Designing an antibody against a Micromonospora anti-sigma factor antagonist

This site on a Micromonospora anti-sigma factor antagonist mixes arginine-rich strands, small hydrophobic patches and polar, partly acidic loops. A binder must cover these surfaces while compensating charged and polar groups for the water they lose.

Target: MTQGEDDRFHVRLRVADDVAELRAVGEIDIATVGAFRAALWAAPARPVLRLDLSGVQVLSAAGVRALVAAHLRVRARGGELVVVDPDPVVARVLRATGLHRIIAVRHGDAPVEVTYRPLAACA

Starting antibody Fv: VH: EVQLVQSGAEVKKPGASVKVSCKASGYTFTSYRIHWVRQAPGQGLEWIGGIRPYSGYAYYRRKFQGRVTMTADTSTSTVYMELSSLRSEDTAVYYCARTLRPWNSFSRAFGYWGQGTLVTVSS VL: DVQVTQSPSSLSASVGDRVTITCRSSQSLEYTDGTNDLSWYLHKPGKAPQLLIYDASTRASGVPDRFSGSGSGTDFTLTISSLQPEDFATYYCLQEIFYPLTFGQGTKVEIK

Computed backbone of the complex, before any changes:
């Protein structure tokens, strides 16, 4: 079994009737963001796209832009993107960029309230 | 050789707290998650929560949220689980377990286990 | 939350018997690459649980080849091809995809 040159980033997709789940592990930066975007694009439309970031140790600006794009695309298709269990490093990035206020974030078993507001600096 | 050595048995009264330690050796402590699992008499295994020692990020099963705290001390390679407001139904053997694979990989199987700590809650 | 349900809750068997335990998940545990994040454990009173199978079918290091795991999606099976005296224990499956991580209720294998 190989994780390849892509040792730095891997993703798996699971699809059920009501949810598509992407699990990402490793680093999301300029070198790996292409694979991250491709996985987000390939996820089929479902009421919920769950994005498990619990194994992600780096989320760069490029990764943030990919996440914003995915959020908008999922909503345009009638779904909701939910980020699950981001490590504190990633959670700090989501907070610093304000994304935690527009993309639902869940931790463990507990629901997380989302306070929606427009992305003023998204573009 | 990976080893997880837990603190000794405890007897507590209802309403008290208990803090169980789990000292790890034989591997890079900060690379793996530690989970806690308990078994009450006559019952099955129950997952309590887990922690990523490097970041201190802990996640708990909802029924324990507010009563459990997991912490890690990287200088001693030790994880702690503290359970407060103890009740008789908290009487159980508590196990710490390390995942088979590092925190930034997909598998969450519990590959290595501590010897268990009996916590008895009686009036 | 994802529930996993084991069957049977208990069984009686003799040394040498073939034993089959099933685990059913309320949601699919299968990824599109064919992997299934389900593990099996053996637990004896007074001892720590022991990992037997991970990824539904991969034996952990040191586990005898009489233990095998199979299944995908929502239905999984642990098989002991020829039961040995040391195999009388309680067996648990664990779904390892969704927090909270959840164990099946257990299957006690007793000597007949």
């Amino acid at each position: 079994m190989t994780q390849g040159e892509d040792d730095r980033f891997h993703v798996r997709l699971r699809v059920a009737d009501d949810v598509a789940e992407l699990r990402a592990v490793g680093e999301i930066d300029i070198a790996t963001v292409g694979a991250f975007r491709a996985a987000l694009w390939a996820a089929p439309a479902r009421p919920v796209l769950r994005l498990d970031l619990s194994g992600v140790q780096v989320l760069s600006a490029a990764g943030v832009r990919a996440l914003v794009a995915a959020h908008l695309r999922v909503r345009a298709r009638g779904g909701e993107l939910v980020v699950v269990d981001p490590d504190p490093v990633v959670a700090r990035v989501l907070r610093a960029t304000g994304l935690h206020r527009i993309i639902a974030v869940r931790h463990g078993d507990a629901p997380v309230e989302v306070t929606y507001r427009p992305l003023a600096a998204c573009a | 050789e990976v080893q997880l050595v837990q603190s000794g048995a405890e007897v507590k009264k209802p309403g008290a707290s208990v803090k169980v330690s789990c000292k790890a050796s034989g591997y890079t402590f900060t690379s793996y998650r530690i989970h806690w699992v308990r078994q009450a008499p006559g019952q099955g295994l129950e997952w309590i929560g887990g922690i990523r020692p490097y970041s201190g990020y802990a996640y708990y099963r909802r029924k324990f949220q507010g009563r459990v705290t997991m912490t890690a001390d990287t200088s001693t390679s030790t994880v702690y689980m503290e359970l407060s407001s103890l009740r008789s139904e908290d009487t159980a053997v508590y196990y710490c377990a390390r995942t088979l694979r590092p925190w930034n990989s997909f598998s969450r199987a519990f590959g290595y286990w501590g010897q268990g700590t009996l916590v008895t809650v009686s009036s | 939350d994802v529930q996993v349900t084991q069957s049977p809750s208990s069984l009686s068997a003799s040394v040498g018997d073939r034993v089959t335990i099933t685990c059913r998940s309320s949601q699919s545990l299968e990824y599109t690459d064919g992997t299934n994040d389900l593990s099996w454990y053996l637990h004896k009173p007074g001892k720590a649980p022991q990992l037997l199978i991970y990824d539904a079918s991969t034996r952990a290091s040191g586990v005898p080849d009489r233990f095998s795991g199979s299944g995908s999606g929502t239905d999984f099976t642990l098989t002991i091809s020829s039961l040995q005296p040391e195999d009388f224990a309680t067996y648990y499956c664990l779904q390892e995809i969704f927090y909270p991580l959840t164990f099946g209720q257990g299957t006690k294998v007793e000597i007949k």

Numbering is sequential along each chain. Antibody residues are marked heavy or light; all others belong to the target. The structures are modelled, and the effects on binding are estimates that no experiment has tested. Each mutant is compared with the parent, the best design so far.

1. With heavy R33T, N104M and R108Y, the binder is predicted to hold the target far less firmly. In the parent, heavy Arg33 and Arg108 hydrogen-bond to target Ser54, and heavy Asn104 to Gln57. Heavy Arg108 also forms a salt bridge with Asp52, though it lies near Arg23. The mutant has no reliable pose. Losing polar partners may explain this, but no single edit can be blamed.

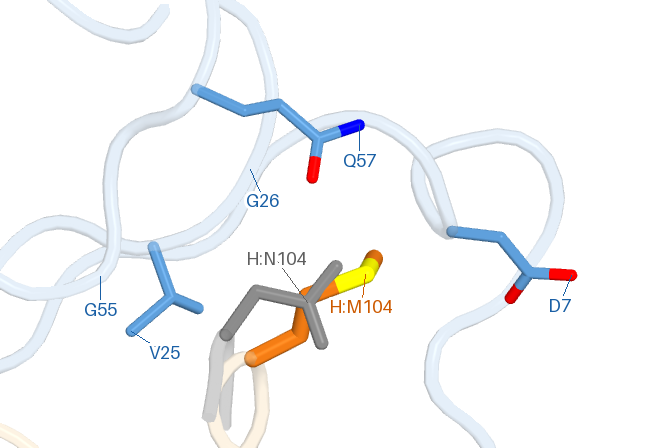
Heavy N104M laid onto the parent's pose, with the old side chain gray, the new one orange, and target Asp7, Val25, Gly26, Gly55 and Gln57 blue. Only one of the repeated predictions is pictured each time, with dashes for its possible hydrogen bonds; the text follows the consensus of the predictions, so the two can differ.

2. With light D33W, the binder likely ranks far below the parent. Light Asp33 makes a salt bridge with target Arg12, whereas the tryptophan mutant cannot be placed with confidence. Both the lost charge and the added bulk are plausible causes. The starting design remains the parent.

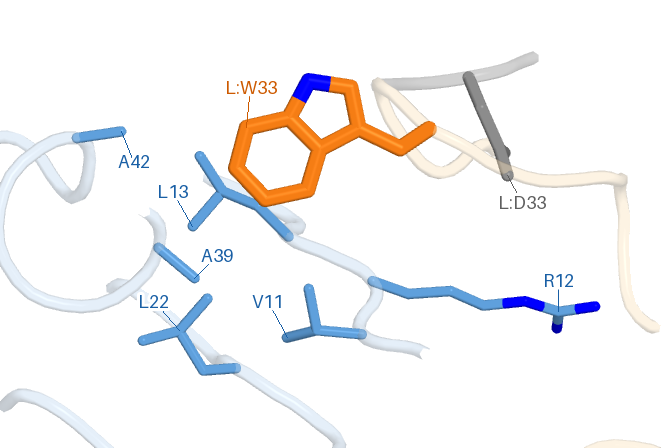
Light D33W with target residues including Val11, Arg12 and Leu13.

3. When you put light F98E into the binder, predicted affinity rises. The phenylalanine, in CDR-L3, rests against target Arg14, Glu21 and Arg50. Glutamate instead forms salt bridges with both arginines, which apparently outweighs its nearness to Glu21 and the loss of heavy Arg108's hydrogen bond to Ser54. This mutant becomes the parent.

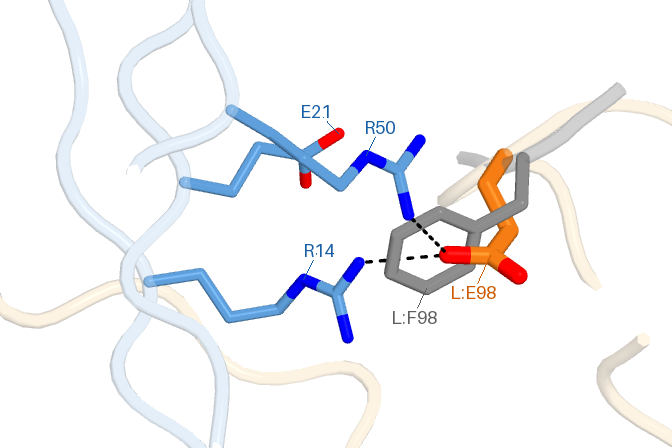
Light F98E with target Arg14, Glu21 and Arg50.

4. Relative to the parent, heavy F106P is predicted to bind far worse. This CDR-H3 phenylalanine covers target His10, Val11, Arg12, Arg23 and Val25, and its backbone hydrogen-bonds to Arg23. No dependable pose emerges for the mutant. Proline offers less surface and restricts the backbone, which this parent seems unable to accommodate.

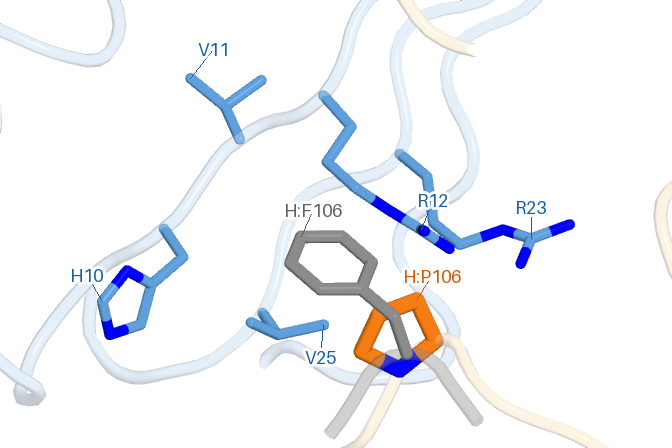
Heavy F106P with target His10, Val11, Arg12, Arg23 and Val25.

5. With heavy R101Y, W103I and F106P, the binder is expected to bind far less tightly. Heavy Arg101 has no lasting target contact, but heavy Trp103 lies across Gly55, Val56 and Gln57. CDR-H3 thus loses two contacting aromatic side chains, and again the model settles on no clear pose.

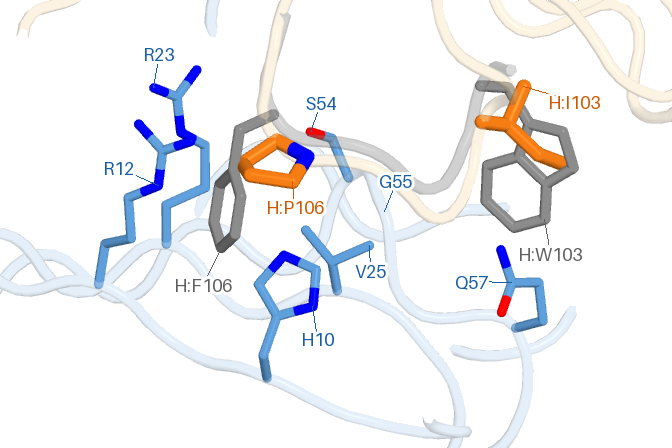
Heavy F106P and W103I with target residues including His10, Val25, Gly55 and Gln57.

6. With heavy W103I alone, the modelled binder holds the target far less firmly. Isoleucine only grazes Gly55 and Gln57, where tryptophan lies against the loop. Hydrogen bonds appear from heavy Arg52 to target Ser54 and from light Ser28 to target Arg14, but in this setting they seem not to repay the lost packing.

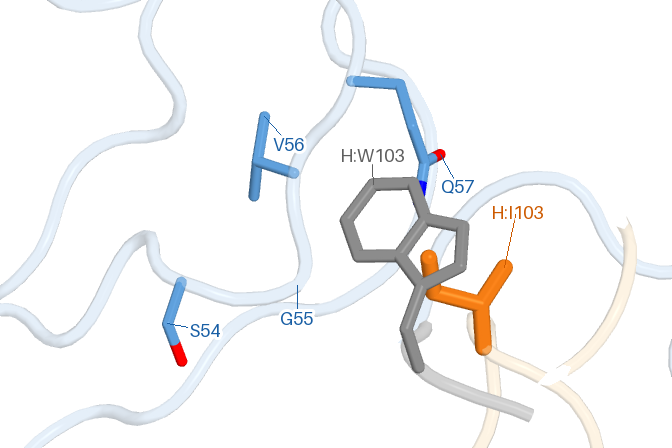
Heavy W103I with target Ser54, Gly55, Val56 and Gln57.

7. With heavy W103I and F106P plus light L101W, the binder likely ranks far below the parent. Light Leu101 makes no consistent target contact, and enlarging it does not rescue the two CDR-H3 edits. The pose is too uncertain to read new contacts from. The parent still carries only light F98E.

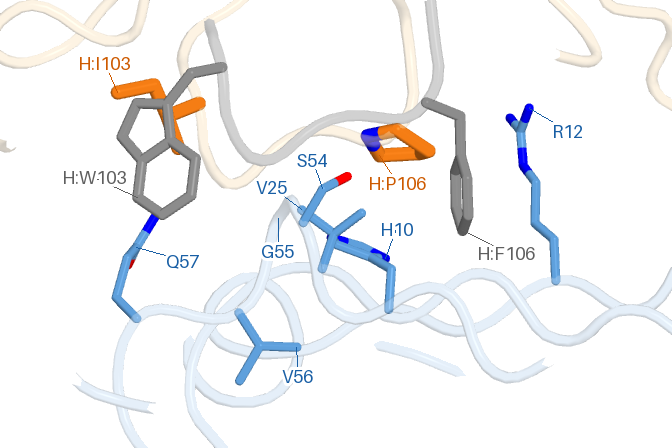
Heavy F106P and W103I with target residues including Arg12, Val25, Val56 and Gln57.

8. When you put light T35Y into the binder, predicted affinity roughly holds. The CDR-L1 threonine both touches and hydrogen-bonds to target Arg12. Tyrosine keeps only the packing as the pose shifts, suggesting that the hydrogen bond is dispensable. The edit is not kept.

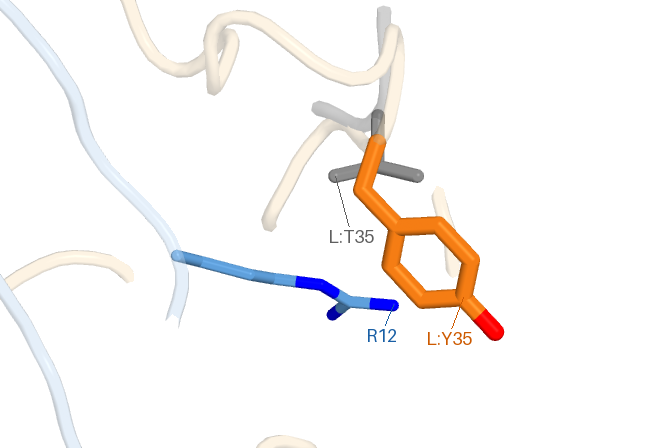
Light T35Y with target Arg12.

9. Relative to the parent, the mutant with heavy R52K and Y54N plus light T35I is predicted to bind better. In a shifted pose, heavy Lys52 preserves CDR-H2's salt bridge to Asp87 and adds a hydrogen bond to the target's Ser54 backbone. Heavy Asn54 brushes Asp87, where tyrosine has no stable contact. Light Ile35 keeps the packing on Arg12 without the hydrogen bond. The credit cannot be divided, and all three edits pass into the new parent.

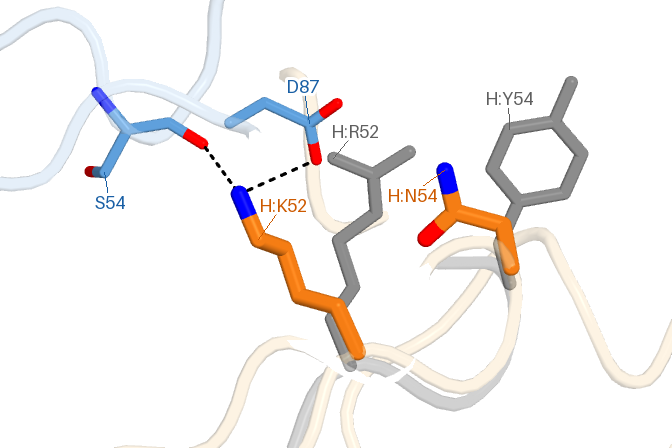
Heavy R52K and Y54N with target Ser54 and Asp87.

10. With heavy W103H plus light Y31L and I97W, the binder is expected to bind less tightly. Heavy His103 merely skims the target, giving up tryptophan's loop packing. Light Leu31 retains Arg12 and Arg14 but loses tyrosine's contact with Leu13 and its hydrogen bond to Arg23. Light Trp97 extends the packing from Arg14 to Val15 and Ala16, and its backbone bonds to Arg23. The pose moves, and the losses appear to dominate, so the parent stays.

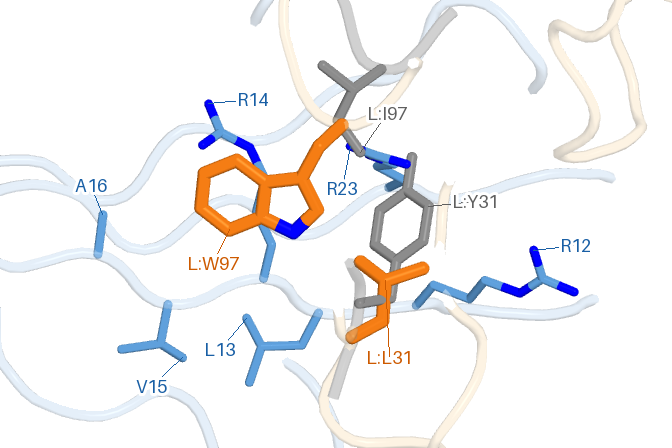
Light Y31L and I97W with target Arg12 through Ala16 and Arg23.

11. With heavy W103I and F106P plus light Y99K, the binder is predicted to hold the target more firmly. The pose shifts. Heavy Ile103 now packs against Gln57 and hydrogen-bonds to it through the backbone, while heavy Lys52 and Asn54 also gain bonds to Gln57. Heavy Pro106 preserves phenylalanine's contacts with His10, Arg12 and Val25 and the backbone bond to Arg23. Light Lys99, like the tyrosine it replaces, makes only glancing contact. Why do the same heavy edits fare poorly in mutants 5 and 7? The inherited CDR-H2 edits may support the new arrangement, but no mutant separates their influence from that of light T35I or Y99K. This becomes the parent.

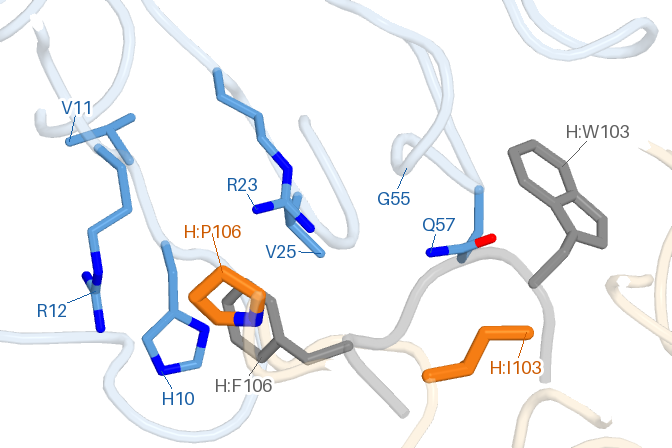
Heavy F106P and W103I with target residues including His10, Arg12, Arg23, Val25 and Gln57.

12. With heavy N104Y, the binder likely ranks below the parent. Heavy Asn104 sits against Arg8 and Gly26 and hydrogen-bonds to Glu27, Gln57 and, through its backbone, His10. Tyrosine packs more broadly but keeps only the Glu27 bond, and heavy Ile103 loses its bond to Gln57. Extra surface seems a poor substitute for this polar network, and asparagine stays.

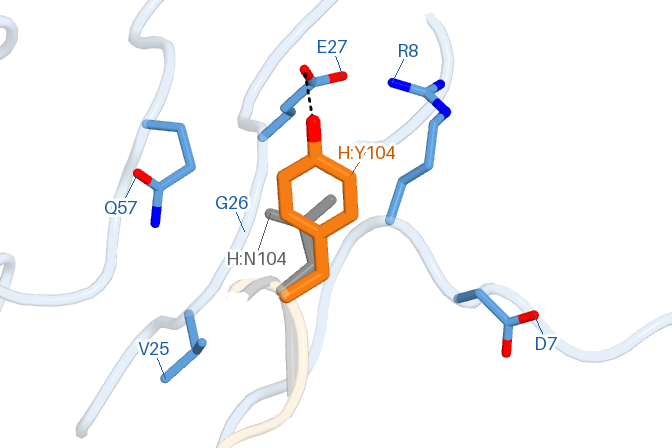
Heavy N104Y with target residues including Arg8, Gly26, Glu27 and Gln57.

13. When you put heavy N54Y and I103Y plus light I97G into the binder, predicted affinity falls sharply. Heavy Tyr103 still touches and bonds to Gln57, but in the altered pose heavy Tyr54 and Lys52 lack the parent's bonds to it. Light Gly97 trades packing on Arg14 for a backbone bond to Arg23. Either loss could contribute, and none of these edits is kept.

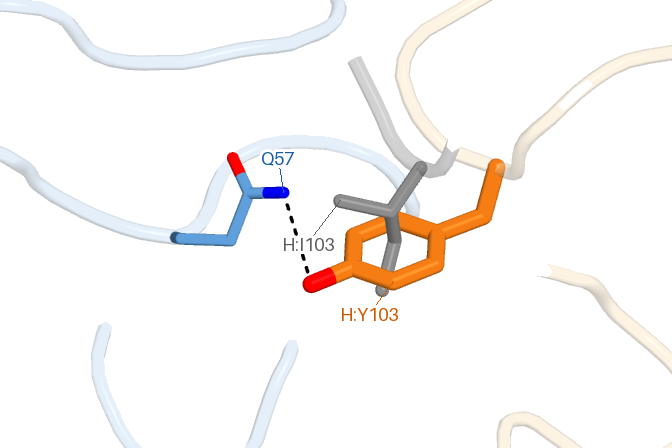
Heavy I103Y with target Gln57.

14. Relative to the parent, the mutant with heavy S105I and P106D plus light T32N is predicted to bind far worse. Heavy Ile105, like serine, scarcely reaches His10 and Val25, and light Asn32 reproduces threonine's contacts with Leu13. Heavy Asp106 gains a salt bridge to Arg23 but surrenders the backbone bond there and the packing on His10 and Arg12. Heavy Lys52 also loses Gln57. A carboxylate against Val25 may be costly, although that edit is never tested alone.

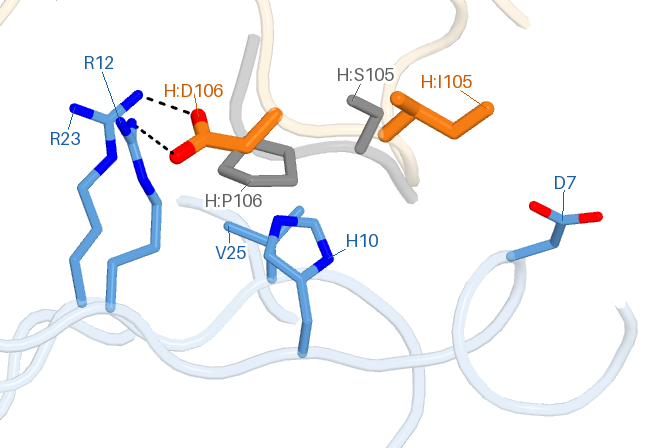
Heavy P106D and S105I with target Asp7, His10, Arg12, Arg23 and Val25.

The best design is mutant 11, which has a confidently modelled interface and is predicted to bind far better than the start. It carries heavy R52K, Y54N, W103I and F106P, and light T35I, F98E and Y99K.

Final design: VH: EVQLVQSGAEVKKPGASVKVSCKASGYTFTSYRIHWVRQAPGQGLEWIGGIKPNSGYAYYRRKFQGRVTMTADTSTSTVYMELSSLRSEDTAVYYCARTLRPINSPSRAFGYWGQGTLVTVSS VL: DVQVTQSPSSLSASVGDRVTITCRSSQSLEYTDGINDLSWYLHKPGKAPQLLIYDASTRASGVPDRFSGSGSGTDFTLTISSLQPEDFATYYCLQEIEKPLTFGQGTKVEIK

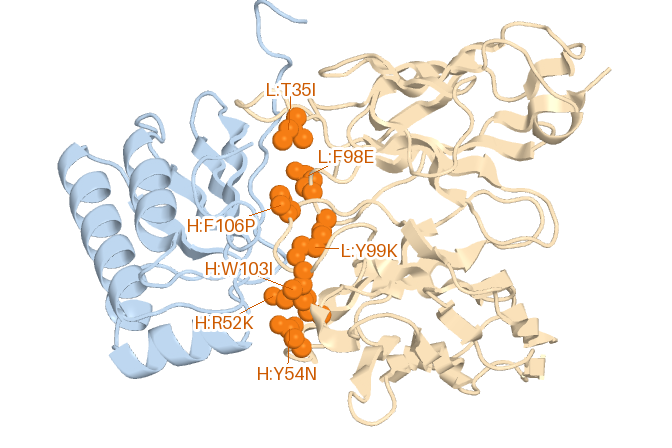
The final complex, with the target pale blue, the binder pale orange and side chains that differ from the start as orange spheres.

What does this target want? The predictions favor acidic partners for its arginines: light Asp33 for Arg12, light Asp37 for Arg23 and light Glu98 for Arg14, with light Tyr31 and Ile97 packing alongside. Around target Gln57 they favor a hydrogen-bond network from heavy Lys52, Asn54 and Asn104, with the lysine also pairing with target Asp87. Light position 35 is tolerant.

Heavy positions 103 and 106 suit hydrophobic side chains, but the choice depends on context: aromatics in the earlier parents, isoleucine and proline only with the final design's other edits. The predictions argue against shrinking those aromatics without supporting contacts, replacing light Asp33 or heavy Asn104 with a bulky ring and, less certainly, putting an acid at heavy position 106.